The starting design was an antibody Fv modelled against a DUF1292 domain-containing protein from Saccharibacillus. Its heavy chain lay across acidic helices and a neighbouring strand, while its light chain mostly covered the strands.

Target: MDIKIVNARMERMEDKSYKGKVEAEVTGHKEPYELTIYSKSGDMWEYSLHFLKQPGPEEEILAFEEFIENDGEAFDTLVDAAWDTMEPAGDEA

Starting design: VH: EVTLKESGPALVKPTQTLTLTCTFSGFSRSIDGVGAGWIRQPPGKALEWLANINFRNNKFYNPSLKNRLTISKDTSKNQVVLTMTNMDPVDTATYYCARIGNSHFSVWGQGTMVTVSS VL: DIQMTQSPSSLSASVGDRVTITCLASEDIFIFLAWYQQKPGKAPKLLIYAASVLKSGVPSRFSGSGSGTDYTLTISSLQPEDFATYYCQQHLIPPKTFGGGTKVEIK

This is the structural model for those sequences.
């Protein structure tokens, strides 16, 4: 499954949690997606996946969900894309 | 077509340890990359979340149950196991397992009633 | 812990009525909210996730909305098969708490 990340952002919330958004296209799928990701601490992430603009085929979003959850690197790549847009917290890396 | 079925004892005595098994059927691949959770419902009461093991194998527990819970996967048997120690009559409930899809409970088992009584 | 306050706890309605059920989170859950339907003696069934996304096979008379802490399930025209108990749940972070339920009864 071939994923193109179209846009990504990550925001550090006032309570120091993290909320990210990733807009992605999957080669051969009819509609683009938005992935919302959240972590209280930055270590353990939850996600919600939905169609970005208008509903597409359910079989396709279920296949994307399955790929995210079963590929060894897919989820980390999506999280990193959003994470890497965030400005450093003022500490040297 | 994925179905889940809970199995375990219908009757448990106070202080005993409950072990419940959730068996996945109609699943064409290993459950190693599949999240699962356990929920209970006392008779006539609301649903109460107990534990999750997510698709990354991170484990999460209801803090009100104070380390009484252990969740694990047995991928060779397509099973998710919940252990709950020191059972008490207030733990009498229907226990459900559910598949976690896209962070929510997408498919539920039928549930199994567990009575805790002398 | 995120507390979920669901209201009303019960309601009586007639077939064809518009029914609205609300769920309030004690803190922002960023649309990570699901709605479940449960009939007596049966397991819950997913209706809606991510606040507004309808699960396949769920009739279009069901809809979800909301953001932040305030979420709503609407049944636009109640049908006989919709008499059930409905639960919301935040699915953002553990403990993934449920609301107290709303029993929808025939009038």
């Amino acid at each position: 499954m071939d994923i193109k990340i179209v846009n990504a952002r990550m925001e550090r919330m006032e309570d120091k949690s993290y909320k990210g958004k990733v807009e992605a296209e999957v080669t051969g799928h009819k509609e683009p997606y938005e992935l919302t990701i959240y972590s209280k601490s930055g270590d353990m992430w939850e996600y919600s996946l939905h169609f970005l603009k208008q509903p597409g085929p359910e079989e396709e979003i279920l296949a994307f969900e399955e790929f995210i959850e079963n590929d060894g690197e897919a989820f980390d790549t999506l999280v990193d894309a959003a994470w890497d847009t965030m400005e450093p917290a003022g500490d040297e890396a | 077509e994925v179905t889940l079925k809970e199995s375990g004892p219908a009757l448990v005595k106070p202080t005993q340890t409950l072990t419940l098994t959730c068996t996945f059927s109609g699943f064409s691949r290993s459950i190693d990359g599949v999240g699962a959770g356990w929920i209970r419902q006392p008779p006539g009461k609301a649903l109460e979340w107990l534990a999750n093991i997510n698709f990354r194998n991170n484990k999460f527990y209801n803090p009100s149950l104070k380390n009484r819970l252990t969740i694990s996967k047995d991928t060779s048997k397509n099973q998710v196991v919940l252990t709950m120690t020191n059972m008490d009559p207030v733990d009498t409930a229907t226990y459900y397992c559910a598949r976690i899809g896209n962070s929510h409970f997408s498919v539920w088992g039928q549930g199994t009633m567990v009575t805790v009584s002398s | 812990d995120i507390q979920m306050t669901q209201s009303p706890s019960s309601l009586s309605a007639s077939v064809g009525d518009r029914v609205t059920i609300t769920c309030l989170a004690s803190e922002d859950i960023f649309i990570f909210l699901a709605w479940y339907q449960q009939k007596p003696g049966k397991a819950p069934k997913l209706l809606i996730y991510a606040a507004s996304v309808l699960k396949s096979g769920v009739p279009s008379r069901f809809s979800g909305s909301g953001s932040g802490t305030d979420y709503t399930l609407t049944i636009s025209s109640l049908q006989p098969e919709d008499f059930a108990t409905y639960y919301c749940q935040q699915h953002l972070i553990p403990p993934k708490t449920f609301g107290g339920g709303t029993k929808v009864e025939i009038k």

All structures and outcomes here were computed, not measured. Binder residues carry H: (heavy) or L: (light), target residues have no prefix, and numbering is sequential along each chain.

H:Phe55 rested against Tyr47, Glu69 and Phe75, and H:Asn102 hydrogen-bonded to Glu65 and the Leu49 backbone. H:Arg29, H:Arg56, H:Arg99 and L:Lys96 paired with Glu66, Asp76, Glu65 and Glu46, respectively.

## Step 1: H:Gly101

H:p.Gly101Arg replaced a CDR-H3 glycine that only grazed Glu65 and Glu69. It was predicted to strengthen binding and became the baseline. The arginine formed salt bridges with Glu65 and Glu66, probably helping by reaching a helix surface that glycine had left open.

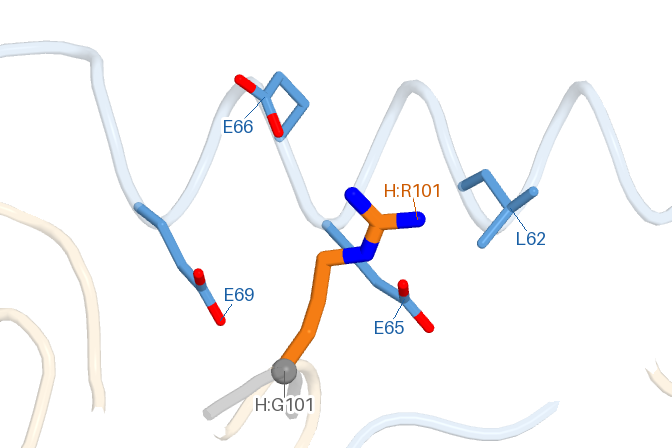
H:p.Gly101Arg near Glu65 and Glu66, with the old residue gray, the new one orange and target residues blue. Each close-up shows one of several predicted models, with close polar atoms joined by dashes; the description keeps to bonds found in a majority of the models.

## Step 2: CDR-L1 and CDR-L2

L:p.Phe30Tyr, L:p.Phe32Trp and L:p.Lys55Gln came together. L:Phe32 had lain against Ser48, Leu49 and His50; L:Phe30 had brushed Lys19, Lys21 and His50, and L:Lys55 had brushed Glu58. The predicted complex was much looser, so the baseline stayed. Tryptophan retained only Ser48, and glutamine made no stable contact. The larger ring may have fitted the strand poorly, though its effect was not isolated.

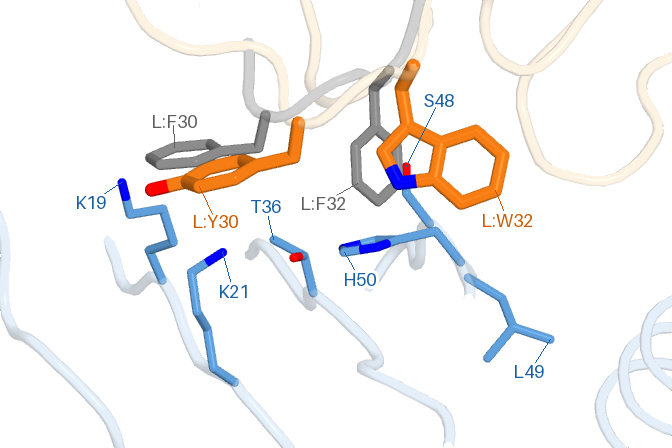
L:p.Phe32Trp and L:p.Phe30Tyr near Lys21, Ser48 and His50.

## Step 3: CDR-H3 and two light-chain leucines

H:p.Arg101Trp replaced the partner of Glu65 and Glu66. Alongside it, L:p.Leu54Asn changed a residue grazing Glu58, and L:p.Leu92Asn one touching Thr36 and Ser48. With these introduced, the modelled complex was far weaker, and they were dropped. No reliable pose emerged, so contacts could not explain the loss.

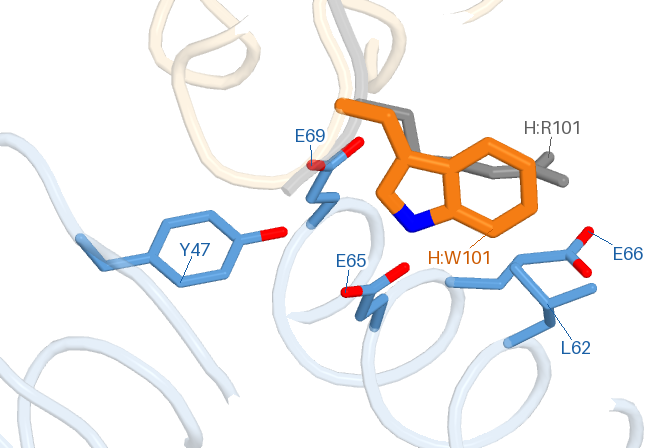
H:p.Arg101Trp near Leu62, Glu65 and Glu66.

## Step 4: CDR-H2 and CDR-H3

This step combined H:p.Asn54Asp, H:p.Arg99Gly and H:p.Ser103Asp. H:Asn54 had hydrogen-bonded to the Trp45 backbone and H:Ser103 to Ser48, while H:Arg99 by then had no stable contact. Versus the baseline, the variant was the weaker predicted binder and was set aside. H:Asp54 lost contact, and H:Asp103 sat against Glu46, suggesting repulsion between the carboxylates.

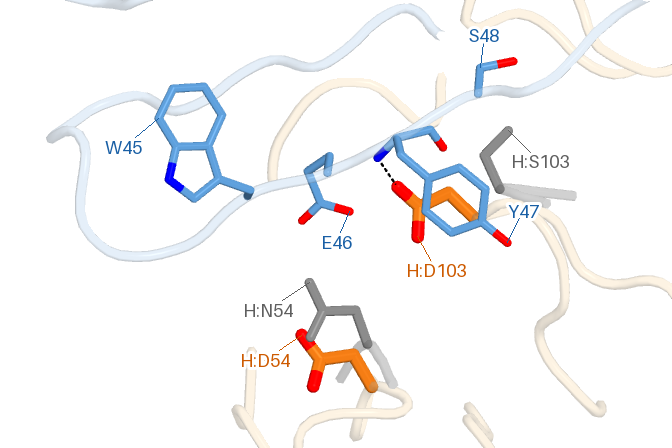
H:p.Ser103Asp and H:p.Asn54Asp near Trp45, Glu46 and Ser48.

## Step 5: CDR-H1, CDR-H2 and CDR-L1

H:p.Gly33Asn, H:p.Asn58Glu and L:p.Ile31Asp followed. The glycine had skimmed Glu69 and Asn70, the asparagine had touched Met44 and the Trp45 backbone, and the isoleucine had met His50. Together the replacements boosted predicted binding, and all entered the baseline. H:Asn33 settled against Asn70, H:Glu58 kept Met44, and L:Asp31 had no stable partner. Added packing elsewhere, H:Phe60 on Met44 and H:Arg101 on Leu62, may have contributed, but no single replacement could be credited.

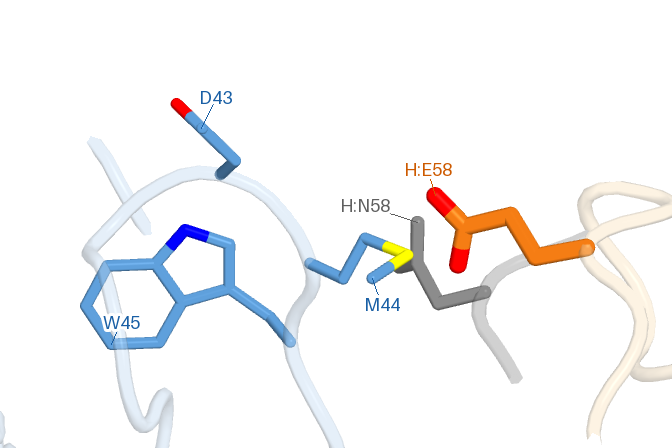
H:p.Asn58Glu near Asp43, Met44 and Trp45.

## Step 6: H:Arg101 and the CDR-L1 rings

H:p.Arg101His accompanied L:p.Phe30Leu and L:p.Phe32Val. The arginine had engaged Leu62, Glu65 and Glu66; L:Phe30 had covered Met13, Lys19 and Tyr38, and L:Phe32 had covered Thr36 and Glu46 through Ser48. The set was predicted to leave binding about unchanged and was not adopted. Histidine kept Leu62 and hydrogen-bonded to Glu65, while leucine and valine both touched Thr36. These smaller residues apparently preserved enough contact.

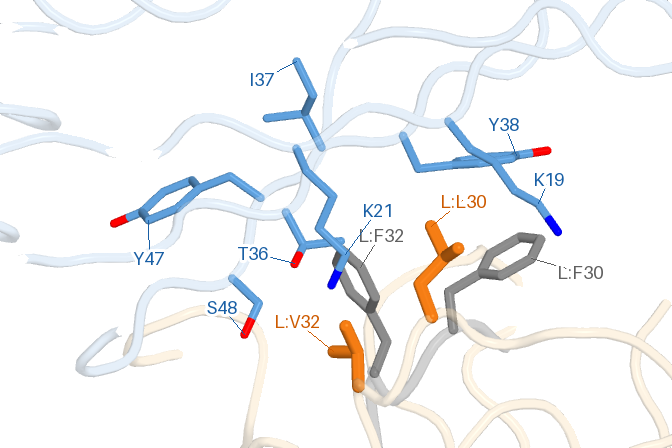
L:p.Phe32Val and L:p.Phe30Leu near Lys19, Thr36 and Ser48.

## Step 7: Aspartate at H:55

H:p.Phe55Asp alone replaced the ring lying against Tyr47, Glu69 and Phe75. The computed complex was much looser than the baseline, which was retained. Aspartate touched only Glu69. It probably gave up aromatic packing while bringing negative charge to an already acidic surface.

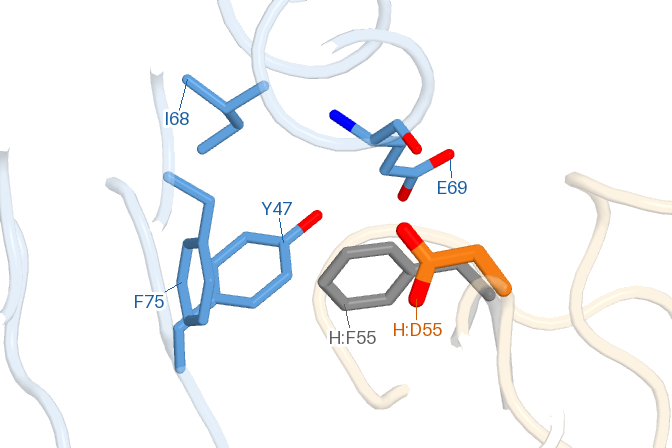
H:p.Phe55Asp near Tyr47, Glu69 and Phe75.

## Step 8: The three heavy-chain loops

H:p.Asn33Gly, H:p.Glu58Asp and H:p.Arg101Gly changed the residues contacting Asn70, Met44 and the helix around Glu65, respectively. With them, the predicted complex became far weaker, and none was kept. The glycines scarcely reached the target, and the shorter aspartate lost Met44. Lost reach was the likely cause, consistent with step 1.

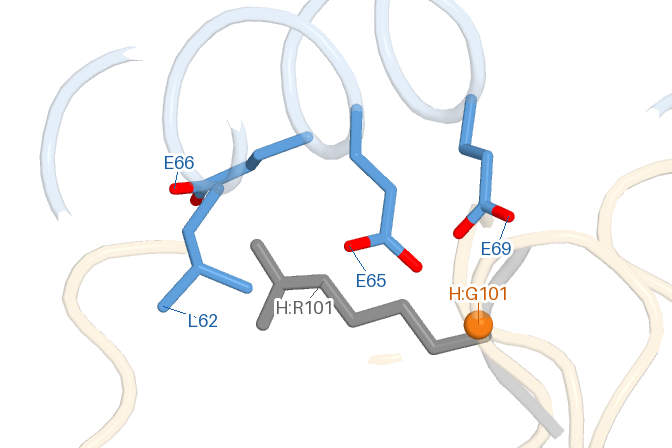
H:p.Arg101Gly near Leu62, Glu65 and Glu66.

## Step 9: CDR-H1, CDR-L1 and CDR-L3

H:p.Asp32Glu, L:p.Phe30Tyr and L:p.His91Thr were combined. H:Asp32 had no stable contact, L:Phe30 covered Met13, Lys19 and Tyr38, and L:His91 grazed Glu46. The variant was expected to be the stronger binder and became the baseline. Each new residue had essentially its predecessor's contacts, leaving the gain unexplained. The result did suggest that tyrosine alone had not caused the loss in step 2.

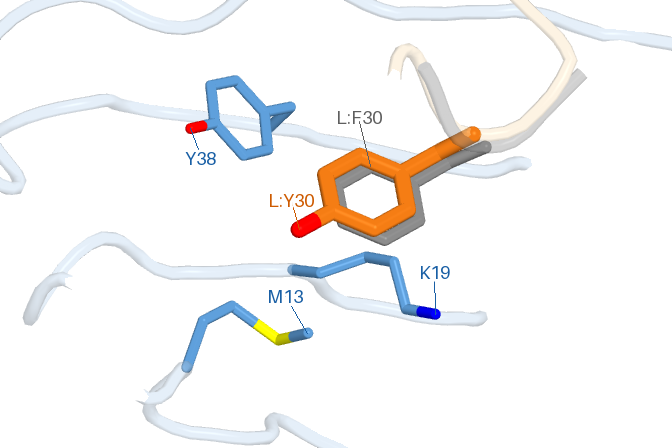
L:p.Phe30Tyr near Met13, Lys19 and Tyr38.

## Step 10: Facing the strands

H:p.Ser103Met and L:p.Leu92Ser changed residues resting on Glu46 and Tyr38, respectively, and L:p.Tyr49Thr changed a framework residue brushing Leu49 and Ile61. The set sharply reduced predicted binding and was discarded. Methionine touched Glu46 and Tyr47, serine kept Tyr38, and threonine hydrogen-bonded to His50. Elsewhere, H:Asn102 lost its bond to Glu69, but the contacts offered no clear cause.

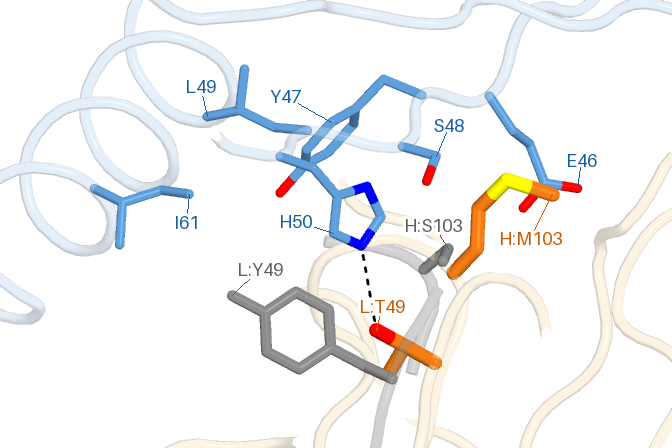
H:p.Ser103Met and L:p.Tyr49Thr near Glu46, Tyr47 and His50.

## Step 11: H:Phe55 and CDR-L2

H:p.Phe55Pro came with L:p.Ala50Met and L:p.Ser56Thr. The phenylalanine had met Tyr47, Glu69 and Phe75, the alanine had skimmed Ser48 and His50, and the serine had hydrogen-bonded to Glu58. The combination was predicted to weaken binding greatly, so the baseline stood. Methionine reached Thr36 and Ser48 and threonine kept the Glu58 bond, but proline merely grazed Glu69. Losing the aromatic ring probably contributed, as in step 7.

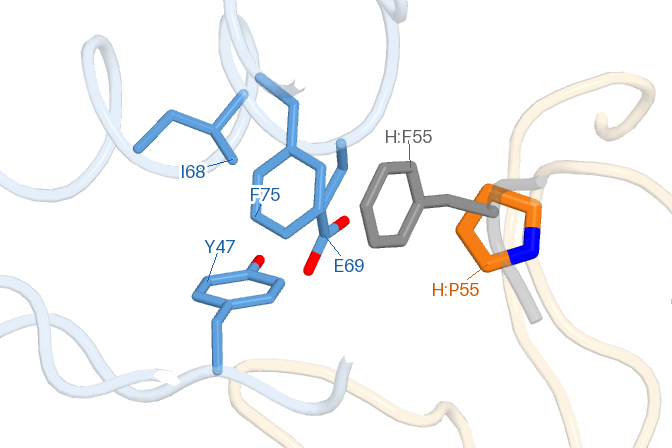
H:p.Phe55Pro near Tyr47, Glu69 and Phe75.

## Step 12: CDR-H3, CDR-L1 and CDR-L3

H:p.Arg101Met replaced the arginine bridging Glu65 and Glu66, while L:p.Tyr30Phe and L:p.Ile93Val changed residues touching Tyr38. The modelled complex was about as tight as the baseline, which stayed. Methionine lay along Glu65 and Glu66, and both light-chain residues kept Tyr38. Filling this space may therefore have mattered more than charge, although the accompanying replacements could have compensated.

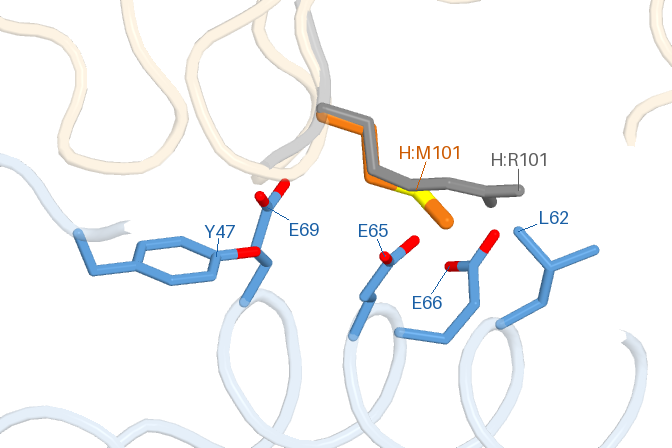
H:p.Arg101Met near Leu62, Glu65 and Glu66.

## Step 13: CDR-H2, CDR-H3 and CDR-L3

This step joined H:p.Phe60Met, H:p.Asn102Tyr and L:p.Lys96Asn. H:Phe60 had touched Met44, H:Asn102 had hydrogen-bonded to Tyr47, Leu49, Glu65 and Glu69, and L:Lys96 had paired with Glu46. Once they were replaced, the computed complex was far weaker, and the variant was dropped. Methionine kept Met44, but tyrosine packed without the hydrogen bonds, and the Glu46 salt bridge vanished. Either polar loss could have been responsible.

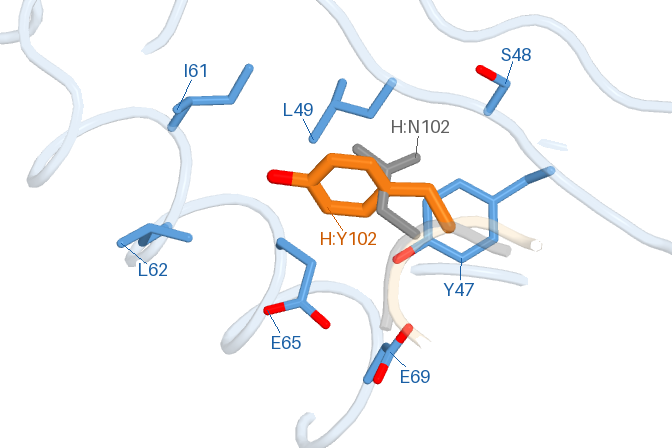
H:p.Asn102Tyr near Tyr47, Leu49 and Glu65.

## Step 14: Leucine at H:55

H:p.Phe55Leu substituted an aliphatic side chain for the ring contacting Tyr47, Glu69 and Phe75. Versus the baseline, this was predicted to be a much weaker binder, and it was not kept. The complex could not be placed with confidence, so its contacts were unknown. Hydrophobicity alone seemed insufficient here.

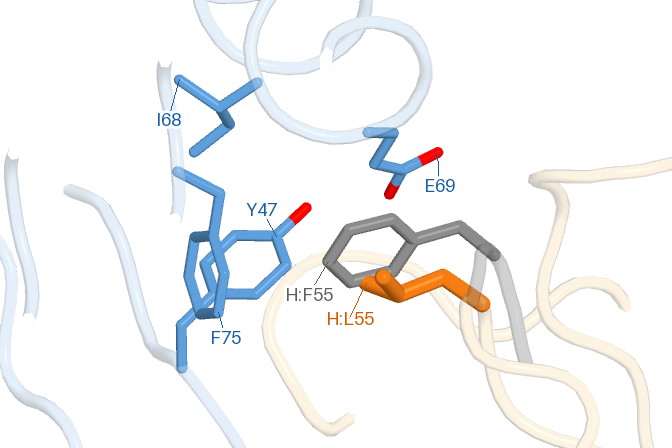
H:p.Phe55Leu near Tyr47, Ile68 and Phe75.

## Step 15: Two asparagines and a leucine

H:p.Asn33Ile, H:p.Asn102Asp and L:p.Leu92Ile came together. H:Asn33 had grazed Glu69 and Asn70, H:Asn102 had linked strand and helix through hydrogen bonds, and L:Leu92 had touched Tyr38. The replacements greatly reduced modelled binding and were discarded. The isoleucines met Asn70 and Tyr38, respectively. Aspartate kept the Leu49 backbone bond but sat near Glu65, so exchanging a hydrogen-bond donor for a negative charge probably caused repulsion.

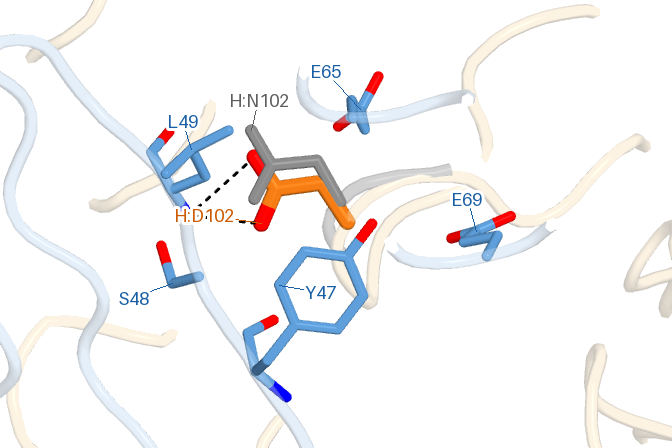
H:p.Asn102Asp near Leu49, Glu65 and Glu69.

## Step 16: Tryptophan at H:55

H:p.Phe55Trp enlarged the ring facing Tyr47, Glu69 and Phe75. It was predicted to leave binding roughly unchanged, and phenylalanine stayed. Tryptophan kept the same partners, suggesting that a broad aromatic face suited this patch and that extra size added little.

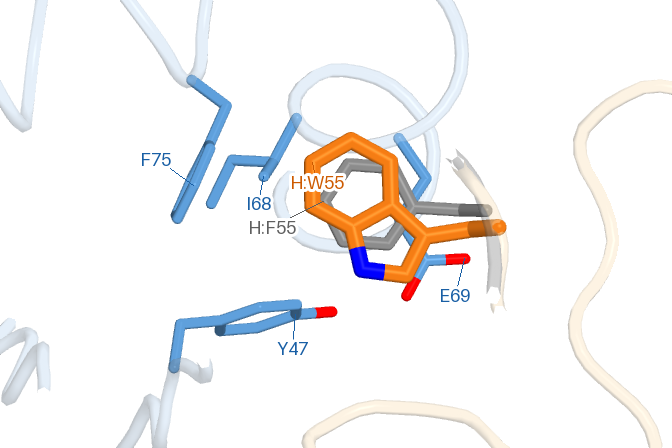
H:p.Phe55Trp near Tyr47, Glu69 and Phe75.

## The resulting design and the target's preferences

The best design came from step 9, with a confidently modelled interface and far better predicted binding than the start. It carried H:p.Asp32Glu, H:p.Gly33Asn, H:p.Asn58Glu, H:p.Gly101Arg, L:p.Phe30Tyr, L:p.Ile31Asp and L:p.His91Thr.

Final design: VH: EVTLKESGPALVKPTQTLTLTCTFSGFSRSIENVGAGWIRQPPGKALEWLANINFRNEKFYNPSLKNRLTISKDTSKNQVVLTMTNMDPVDTATYYCARIRNSHFSVWGQGTMVTVSS VL: DIQMTQSPSSLSASVGDRVTITCLASEDIYDFLAWYQQKPGKAPKLLIYAASVLKSGVPSRFSGSGSGTDYTLTISSLQPEDFATYYCQQTLIPPKTFGGGTKVEIK

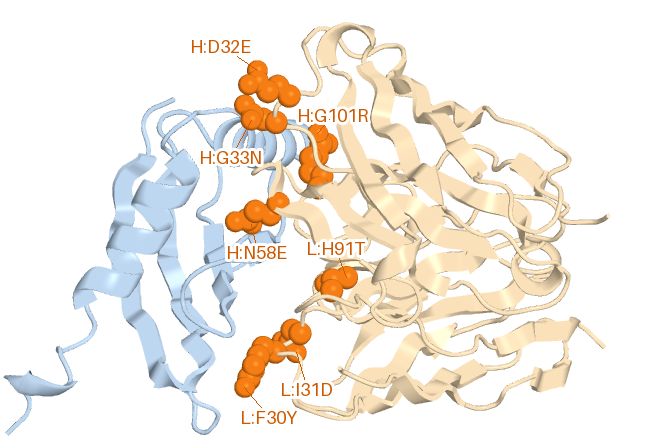
The final complex, with the target pale blue, the binder pale orange and side chains differing from the start as orange spheres.

The predictions most clearly favored an aromatic ring at H:55, against Tyr47 and Phe75, and a side chain at H:101 that reached the helix around Glu65. Arginine served there, with histidine and methionine comparable in combinations. Less directly, they favored asparagine at H:102, hydrogen-bonding to both strand and helix. L:30 and L:32 accepted aromatic or smaller hydrophobic residues over the strands. Basic residues at H:29, H:56, H:99, L:55 and L:96 complemented the target's acids, though none was tested alone.

The predictions disfavored nonaromatic residues at H:55 and glycine at H:101. On evidence from combined replacements only, they also argued against tryptophan at H:101 or L:32, tyrosine at H:102, and aspartate at H:102 or H:103, where it faced Glu65 or Glu46.